# Nanobody designs against the head-tail adaptor protein

The target was the head-tail adaptor protein from the Rhizobium/Agrobacterium group.

Target sequence: MTGGGDLRRSFGFWKPTDSNDGFGTVIPGAGPPALQFTTAGRFRVLNGDEIFLNGVVSGTRMVEVTIRMQPKSKGVNTTWFMRDTRDNRRYNIKLMTPSEKGDFISFRAEEGKP

Starting nanobody, numbered sequentially along the chain: QVQLQESGGGLVQAGGSLRLSCTTSGLTSSIELLSWFRQAPGEEREFVGAIITGTGSTDYADSVKGRFTISRDNAKNTFYLQMNSLKTEDTAVYYCAALVASPYSYDYIVTYWGQGTQVTVSS

This is the structural model for those sequences.
């Protein structure tokens, strides 16, 4: 084991897209999600003391994904989701926290349906 | 459905180069992401690098940045992993994996895996 900062997994970051009703009205978030980038990341399942993210429902798995801060991560917000590229598990971003030095950013996320 | 076949593995001396190929067939236009993974004996399969087919954007694991490059040849439905300045720690079975998003199933995502190709780097 190379330590807690081991970025051995890969996550795809997906942005919601809009659709319309055929009359020019934009329907936010109703379009197919678009893969924006992938990056190496560290994955950790949160314990009970760490699950204070906005009243998380019991039985929902909460995780932390940590990546290097990089230009392509600057647009990520809590409407986006991540997928582990190995097993396709989806993680809906709830909180983003840059590290103290600004060299990493952590995403606290709720495991979603596939 | 998408099928993947890796090729180009073999024995190479440290400091040498090798190019792996991942030939894709089937519904190849549905591939959103082409990734390379590797697995050494007794270890978990680890990420090497990936390319987003729609944009050409690439990303690499820190251990291979600057030495490995992913490219594609759309006419041959083939993706490549160019491996330069090889080290003994690069010895592994290399797998390509294709992430496919179905246009008919709104959140349906499947990853297809190749069978792997052995790369052995001797000192």
């Amino acid at each position: 084991m190379t330590g807690g900062g081991d970025l051995r997994r890969s996550f795809g970051f997906w942005k919601p897209t809009d659709s319309n009703d055929g009359f020019g009205t934009v329907i936010p978030g109703a379009g197919p999600p678009a893969l924006q980038f992938t990056t190496a990341g560290r994955f950790r399942v949160l314990n009970g003391d760490e699950i204070f993210l906005n009243g998380v429902v019991s039985g929902t798995r909460m995780v932390e994904v940590t990546i290097r801060m990089q230009p392509k991560s600057k647009g990520v917000n809590t409407t986006w989701f991540m997928r582990d590229t190995r097993d396709n598990r989806r993680y809906n971003i709830k909180l983003m926290t840059p590290s103290e030095k600004g060299d990493f950013i952590s995403f606290r996320a709720e495991e979603g349906k596939p | 459905q998408v099928q993947l076949q890796e090729s180009g593995g073999g024995l190479v001396q440290a400091g040498g180069s090798l190019r792996l190929s991942c030939t894709t067939s089937g519904l190849t236009s549905s591939i959103e992401l082409l990734s390379w993974f590797r697995q050494a004996p007794g270890e978990e399969r680890e990420f090497v690098g990936a390319i987003i087919t729609g944009t050409g954007s690439t990303d690499y694991a820190d251990s291979v940045k600057g030495r490995f490059t992913i490219s594609r040849d759309n006419a041959k439905n083939t993706f490549y992993l160019q491996m330069n300045s090889l080290k003994t720690e690069d010895t592994a079975v290399y797998y390509c994996a294709a992430l496919v998003a179905s246009p008919y199933s709104y959140d349906y995502i499947v990853t297809y895996w190749g069978q792997g190709t052995q790369v052995t780097v001797s000192s």

All structures here were predicted, and every binding outcome was computed from their interfaces rather than measured.

## CDR3 and the neighboring loops

Design 1, Ile52Phe/Asp107Tyr/Thr111Gln, ranked far lower than the starting nanobody, which remained the template, the best design so far and the basis for the next. In the template, Ile52 of CDR2 lay against target Leu35 and Phe37. In CDR3, Asp107 formed a salt bridge with target Arg90, and Thr111 hydrogen-bonded to target Asn88. The variant could not be placed reliably, so crowding at 52 and loss of the charge pair were only possible causes.

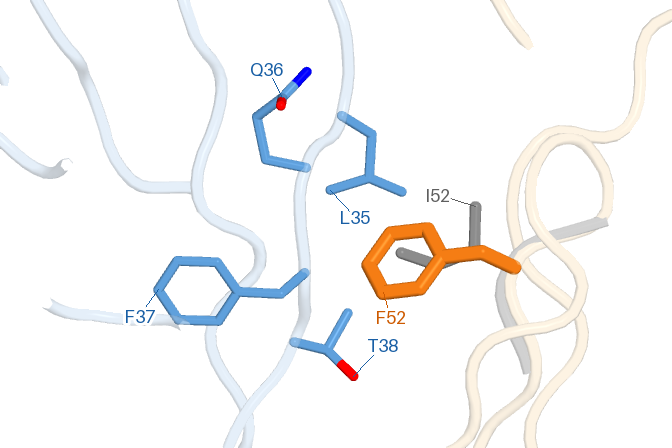
Ile52Phe overlaid on the template's pose near target Leu35 and Phe37, with the old side chain gray, the new one orange and target residues blue. Only one of the repeated predictions is pictured each time, with dashes for its possible hydrogen bonds; the description keeps to bonds found in a majority of the models.

Design 2, Tyr108Asp/Ile109Ala, was predicted to bind more tightly and became the template. Tyr108 had no consistent partner, whereas Asp108 formed a salt bridge with target Lys113. Ile109 had rested against target Arg83 and Asn88, and Ala109 instead made a backbone hydrogen bond to that asparagine. Binder Phe37 also met target Thr85, while Thr111 lost its bond to target Asn88. Either the new charge or the smaller side chain could have helped.

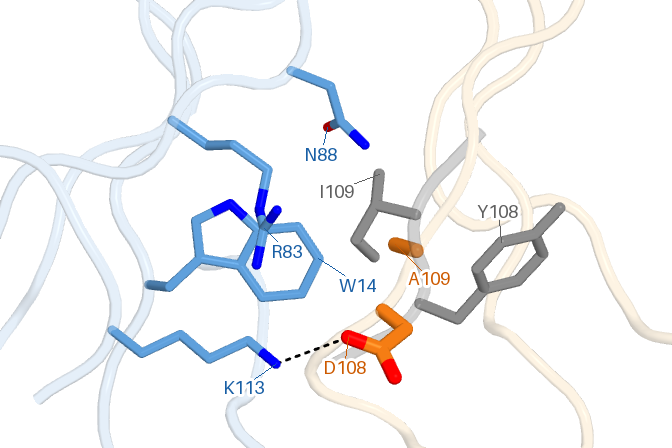
Tyr108Asp/Ile109Ala with target Trp14, Arg83, Asn88 and Lys113.

Design 3, Leu99Asn, was computed to be unfavorable and was dropped. Leu99 in CDR3 had leaned on target Trp14, while Asn99 hydrogen-bonded to the target's Asn88 and Thr85 backbone. Contacts shifted around binder Ala109 and Thr111, and the framework lost both the Glu44 salt bridge to target Arg86 and the Phe37 contact with target Thr85. The new bonds apparently did not repay these losses.

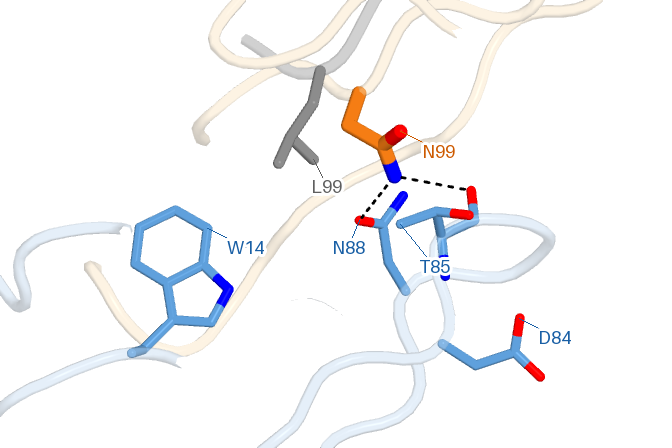
Leu99Asn with target Trp14, Thr85 and Asn88.

Design 4, Leu99Ile/Tyr106Glu/Ala109Asp, was expected to be a much weaker binder than the template. It altered the leucine beside target Trp14, removed the ring lying along target Gly31, Pro32 and Pro33, and put an acid near target Asn88. No dependable complex emerged. The resulting run of acids from binder 106 to 109 may have disturbed CDR3 through charge repulsion.

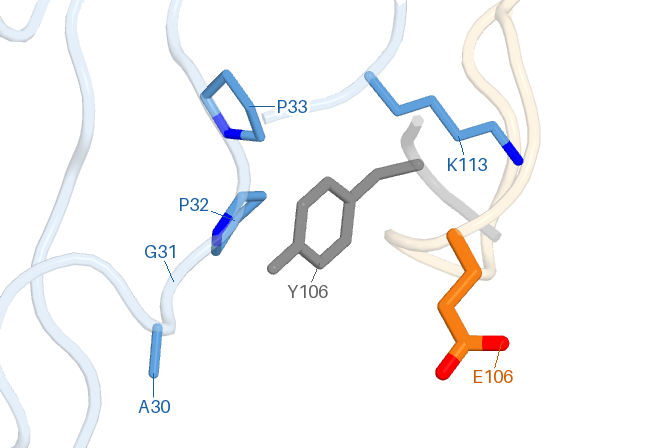
Tyr106Glu overlaid on the template's pose beside target Gly31, Pro32 and Pro33.

Design 5, Ser35Gln/Asp59Glu/Leu99Pro, was predicted to impair binding severely. In the template, Ser35 grazed target Thr85, Asp59 lay against target Thr38 and paired with target Lys72, and Leu99 met target Trp14. The variant's placement was uncertain. Proline restricts the backbone and might have reshaped CDR3, though the longer side chains at 35 and 59 could also have fitted poorly.

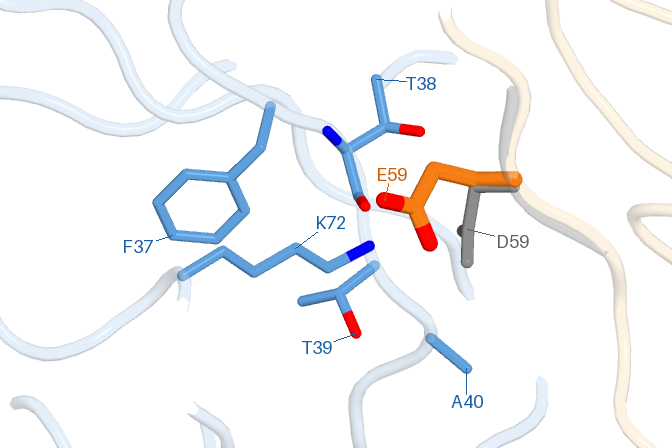
Asp59Glu overlaid on the template's pose near target Thr38, Thr39 and Lys72.

Design 6, Ile52Asn/Tyr106Asp/Asp108Tyr, ranked far lower, leaving design 2 as the template. Polar groups replaced Ile52, next to target Leu35 and Phe37, and Tyr106, next to target Pro32 and Pro33. The acid paired with target Lys113 was also removed. Lost nonpolar contact was a plausible cause, but the model was too uncertain to show it.

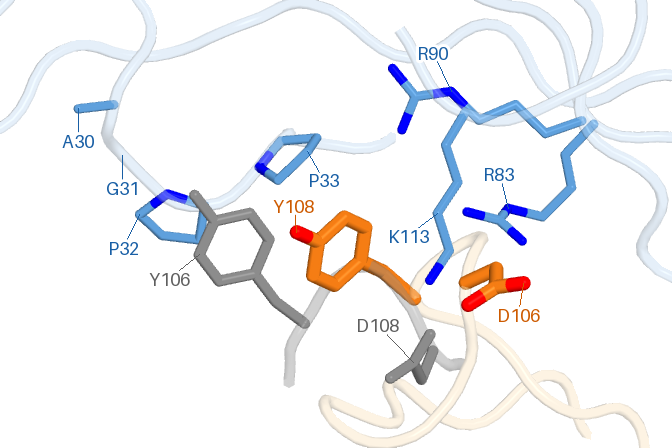
Tyr106Asp/Asp108Tyr overlaid on the template's pose with target Pro32, Pro33, Arg83 and Lys113.

## CDR1 and the surface around target Trp14

Design 7, Leu33Ile, was predicted to improve binding and became the template. Leu33 in CDR1 had touched target Leu35, Thr38 and Thr85. Isoleucine kept the first two and exchanged the third for target Trp14. Framework Phe47 gained a backbone-to-backbone hydrogen bond with target Arg8 and contacts with target Arg9 and Ala40, while binder Phe37 left target Thr85. Moving the side chain's branch nearer the backbone seemed to let the nanobody settle better without sacrificing hydrophobic bulk.

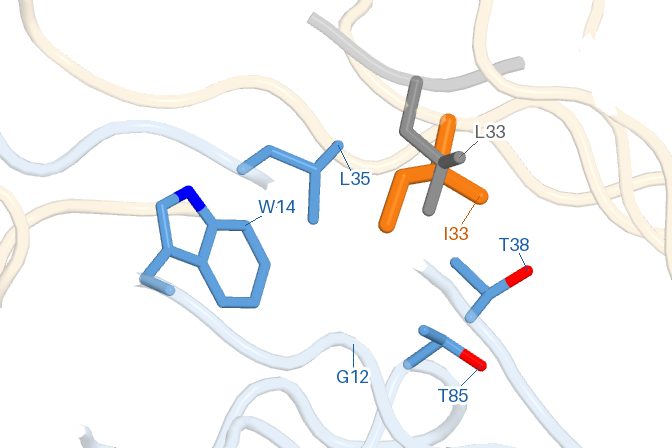
Leu33Ile with target Trp14, Leu35, Thr38 and Thr85.

Design 8, Glu32Phe/Ser35His, was computed to be strongly unfavorable against the new template. Glu32 had only brushed target Trp14 and Leu35, as Ser35 had target Thr85. Such light contacts did not explain the drop, and the variant had no reliable placement. One or both rings may have lacked room.

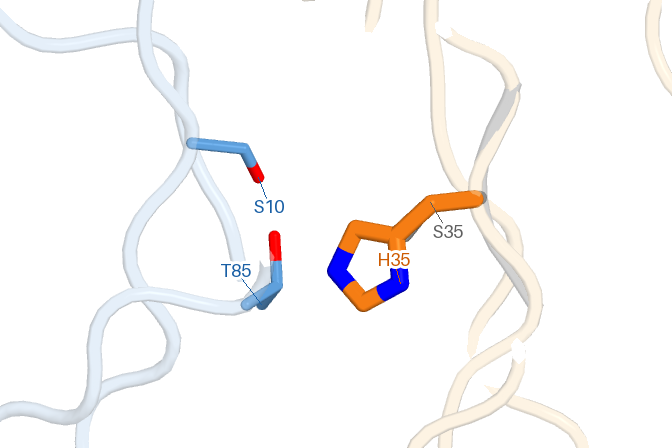
Ser35His overlaid on the template's pose near target Ser10 and Thr85.

Design 9 repeated Leu99Asn, now alongside Ile33, and was predicted to bind far more weakly. In this template Leu99 nestled among target Trp14, Arg83 and Thr85, and with asparagine the prediction gave no convincing complex. The leucine's broader contacts may explain why the mutation cost more than in design 3.

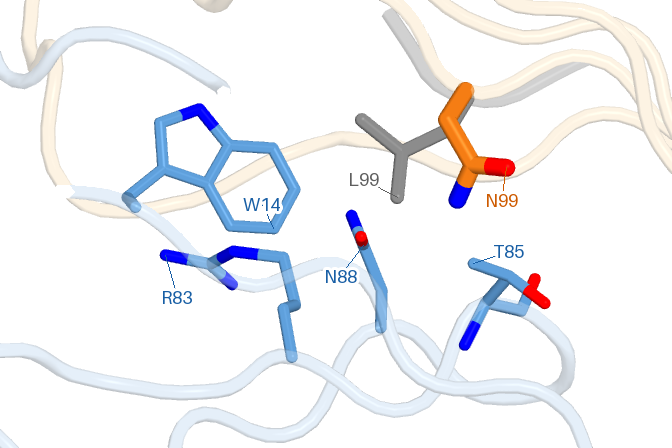
Leu99Asn overlaid on the template's pose among target Trp14, Arg83, Thr85 and Asn88.

## CDR2 and the flanks of CDR3

Design 10, Thr58Tyr/Tyr106Leu/Thr111Glu, ranked much lower than the template. Thr58 had skimmed target Lys72, and Tyr106 now sat only loosely by target Phe81, Arg83 and Arg90. Thr111 had hydrogen-bonded to the backbone of target Thr85. Glutamate lacks threonine's hydroxyl donor, which might have mattered, but the new contacts could not be established.

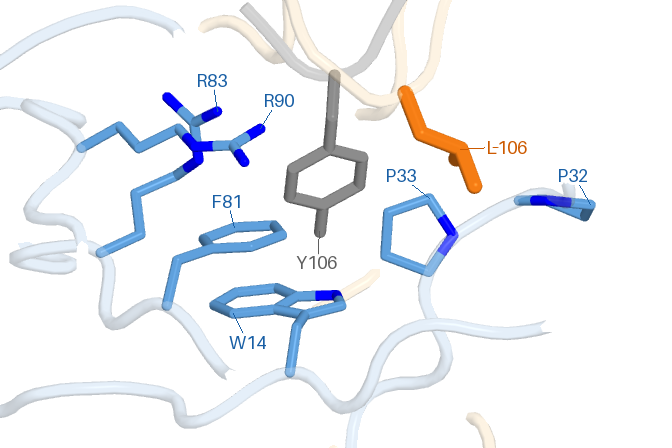
Tyr106Leu overlaid on the template's pose near target Phe81, Arg83 and Arg90.

Design 11, Ile33Met/Tyr106Val/Ala109Lys, was expected to be a far weaker binder. Flexible methionine replaced the isoleucine fitted against target Trp14, Leu35 and Thr38, and the ring at 106 was removed. Lysine brought a positive charge to where Ala109 had touched target Arg83. Without a trustworthy pose, repulsion there remained one possibility among several.

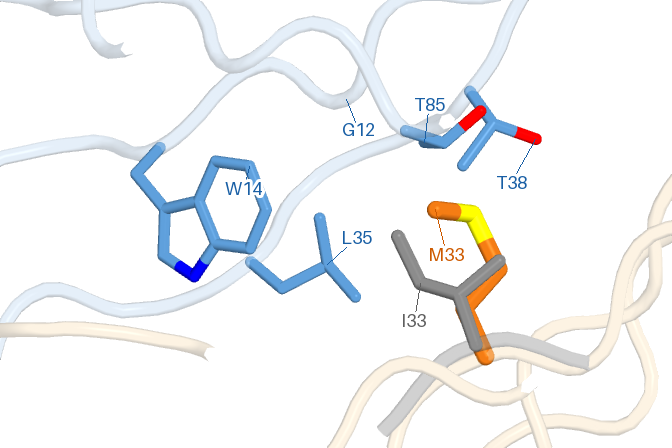
Ile33Met overlaid on the template's pose with target Trp14, Leu35 and Thr38.

For design 12, Ile52Asp/Tyr106Asp/Thr111Ile, the prediction was much weaker binding. Ile52 had covered target Leu35, Phe37 and Thr38, a largely nonpolar patch where burying a charge would probably be costly. The mutations also removed the lightly engaged Tyr106 ring and the threonine bonded to the target's Thr85 backbone. The variant's own contacts were unresolved.

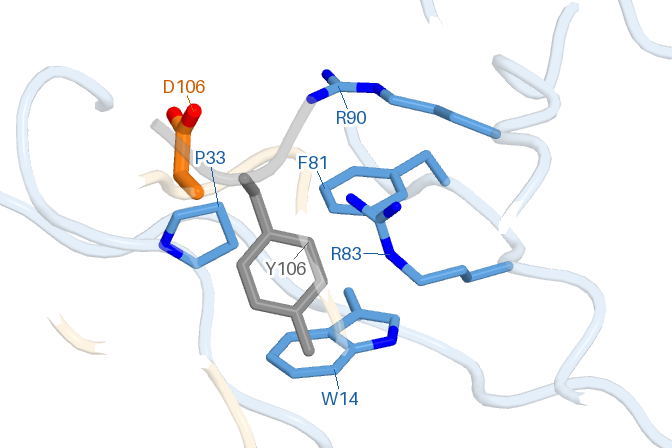
Tyr106Asp with target Phe81, Arg83 and Arg90.

Design 13, Glu32Phe/Asp59Gln/Leu99His, was computed to be highly unfavorable, so design 7 stayed the template. Asp59 had lain along target Thr38 and Thr39, bonding to the target's Ala40 backbone and pairing with its Lys72. Neutral glutamine could not supply that salt bridge, and the other mutations both put rings near target Trp14. No reliable complex was available to separate these effects.

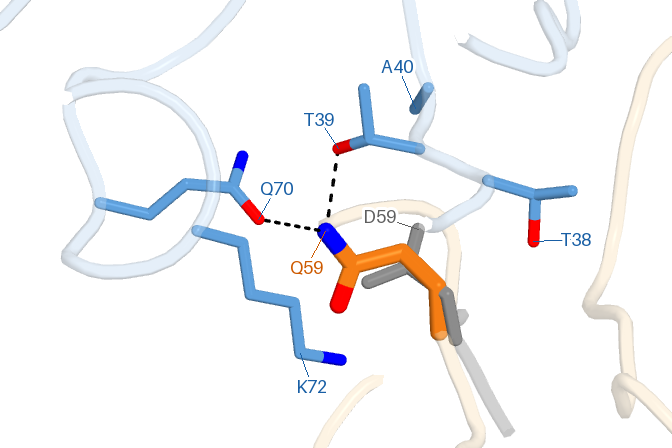
Asp59Gln with target Thr38, Thr39, Ala40 and Lys72.

Design 14, Ala50Asn/Ser57Gln/Leu99Asn, ranked higher, and all three mutations passed into the template. In CDR2, Ala50 had scarcely reached target Thr38, whereas Asn50 pressed against it and hydrogen-bonded to both it and target Ser10. Ser57 had no stable contact, and Gln57 only grazed target Gln36 and Phe37. Asn99 gave up leucine's contacts with target Trp14 and Arg83, but bonded to the target's Asn88 and Thr85 backbone. Binder Glu32 also settled on target Trp14, and binder Ala109 and Val110 engaged target Asn88.

Leu99Asn alone had ranked far lower on the same template, so the CDR2 pair made the difference. The contacts pointed to Asn50, although it was never tested apart from Gln57.

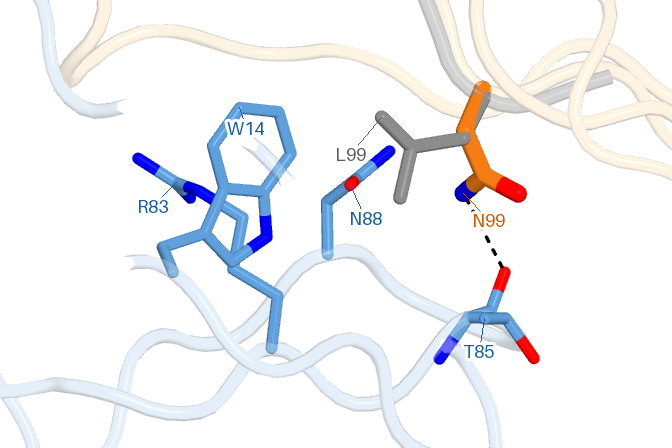
Leu99Asn with target Trp14, Arg83, Thr85 and Asn88.

## Where CDR1 meets CDR3

Design 15, Ser35Asn/Asn99Ile/Tyr106Trp, was predicted to bind much more weakly than design 14. Binder residue 35 still just brushed target Thr85. Ile99 touched that threonine but lost the hydrogen bonds to it and to target Asn88. Trp106 stayed on target Gly31, Pro32 and Pro33, without the bonds that Tyr106 made in this template to target Ala30, Gly31 and Arg83. Binder Val110 and Thr111 lost hydrogen bonds too, though Ala109 gained one. Nonpolar contact seemed unable to replace this polar network.

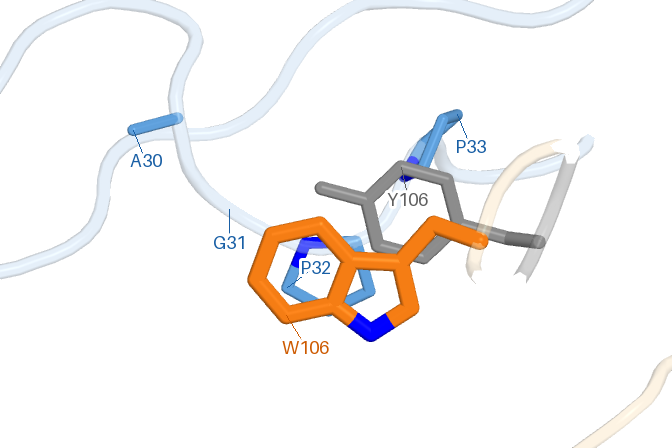
Tyr106Trp with target Ala30, Gly31, Pro32 and Pro33.

Design 16, Ile33Ser, was predicted to impair binding greatly. Ile33 had rested on target Leu35 and Thr38, while serine hardly reached the leucine. Asn50 lost its bond to target Ser10, and Asn99 its bond to target Asn88. This single mutation suggested that hydrophobic bulk at 33 also held the surrounding polar contacts in place.

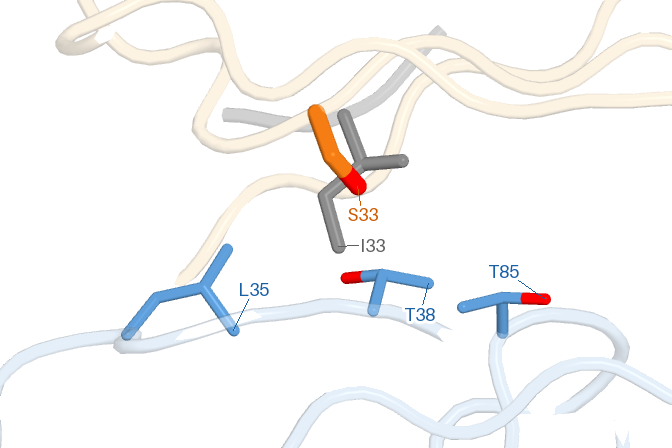
Ile33Ser with target Leu35, Thr38 and Thr85.

Design 17, Glu32Leu, ranked about level with the template and was not carried forward. Both side chains lay against target Trp14, and binder Asp107 gained a salt bridge with target Arg83. The contact at 32 apparently did not depend on glutamate's charge.

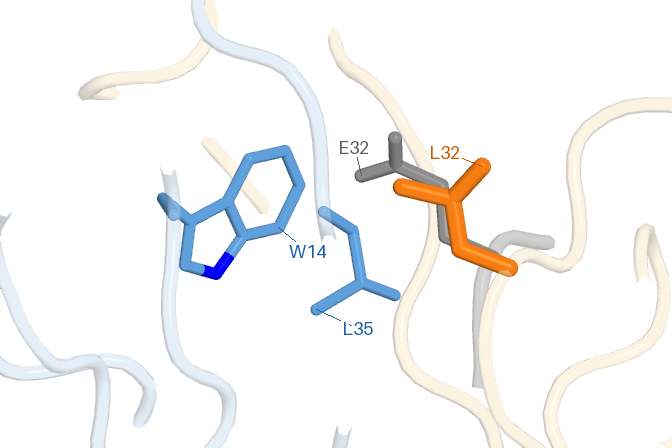
Glu32Leu with target Trp14 and Leu35.

Design 18, Ser35Thr/Asp59Ser/Asn99Arg, was expected to be a much weaker binder. Thr35, like serine, only skimmed target Thr85. Ser59 hydrogen-bonded to target Thr38 but lost aspartate's fit along that strand and its bond to target Ala40. Arg99 reached target Trp14 and kept a bond to target Asn88, yet lost the one to target Thr85 and came close to the positively charged target Arg83. Repulsion and a looser CDR2 may have outweighed a new salt bridge from binder Asp107 to that same arginine.

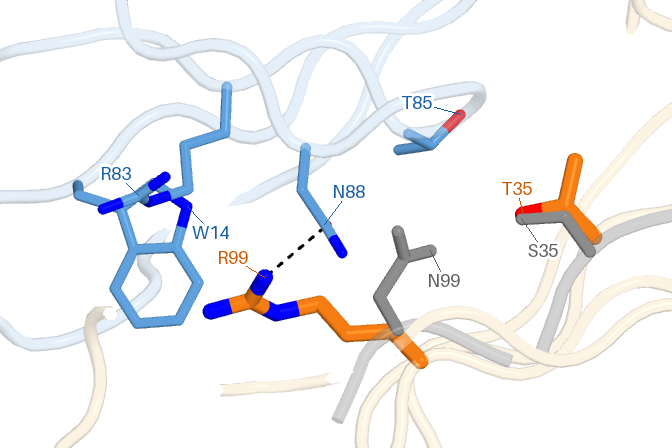
Ser35Thr/Asn99Arg with target Trp14, Arg83, Thr85 and Asn88.

## The whole interface

Design 14 was the best overall. It carried Leu33Ile/Ala50Asn/Ser57Gln/Leu99Asn/Tyr108Asp/Ile109Ala, ranked far higher than the starting nanobody, and had a confidently predicted interface.

Final sequence: QVQLQESGGGLVQAGGSLRLSCTTSGLTSSIEILSWFRQAPGEEREFVGNIITGTGQTDYADSVKGRFTISRDNAKNTFYLQMNSLKTEDTAVYYCAANVASPYSYDDAVTYWGQGTQVTVSS

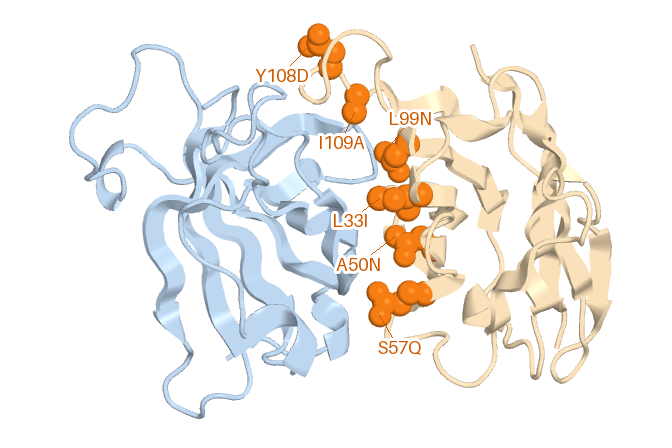
The final complex, with the target pale blue, the binder pale orange and side chains that differ from the start as orange spheres.

The predictions favored branched hydrophobic side chains over the target's Leu35, Phe37 and Thr38. The clearest case was binder position 33, where isoleucine ranked above leucine and serine fell far below isoleucine. Ile52 shared this patch, though it was only ever changed in combination. Beside it, the favored residues were short and polar: Asn50 reaching target Ser10 and Thr38, and Asp59 bonding to the target's Ala40 backbone.

In CDR3, the best model relied on hydrogen bonds to target Thr85 and Asn88 from Asn99, Val110 and Thr111. Asn99 was favored only together with Asn50 and Gln57, and leucine ranked higher without them. Tyr106 supplied both a ring and hydrogen bonds to the target's Ala30 to Pro33 loop, and Asp107 paired with target Arg90. Asp108 and the small Ala109 were favored as a pair, although the salt bridge to target Lys113 did not persist in the final model. The unmutated framework added Glu46, Phe47 and Asp62 around target Arg8 and Arg68, and Phe37, Arg45 and Trp113 at target Arg86.

Binder position 32 accepted either glutamate or leucine. The predictions argued most directly against a small polar residue at 33 and against Leu99Asn on its own. On the weaker evidence of combined mutations, they also disfavored replacing Ile52, Asp59, Tyr106 or Thr111, enlarging Ser35, and placing a positive charge at 99 or 109 next to target Arg83.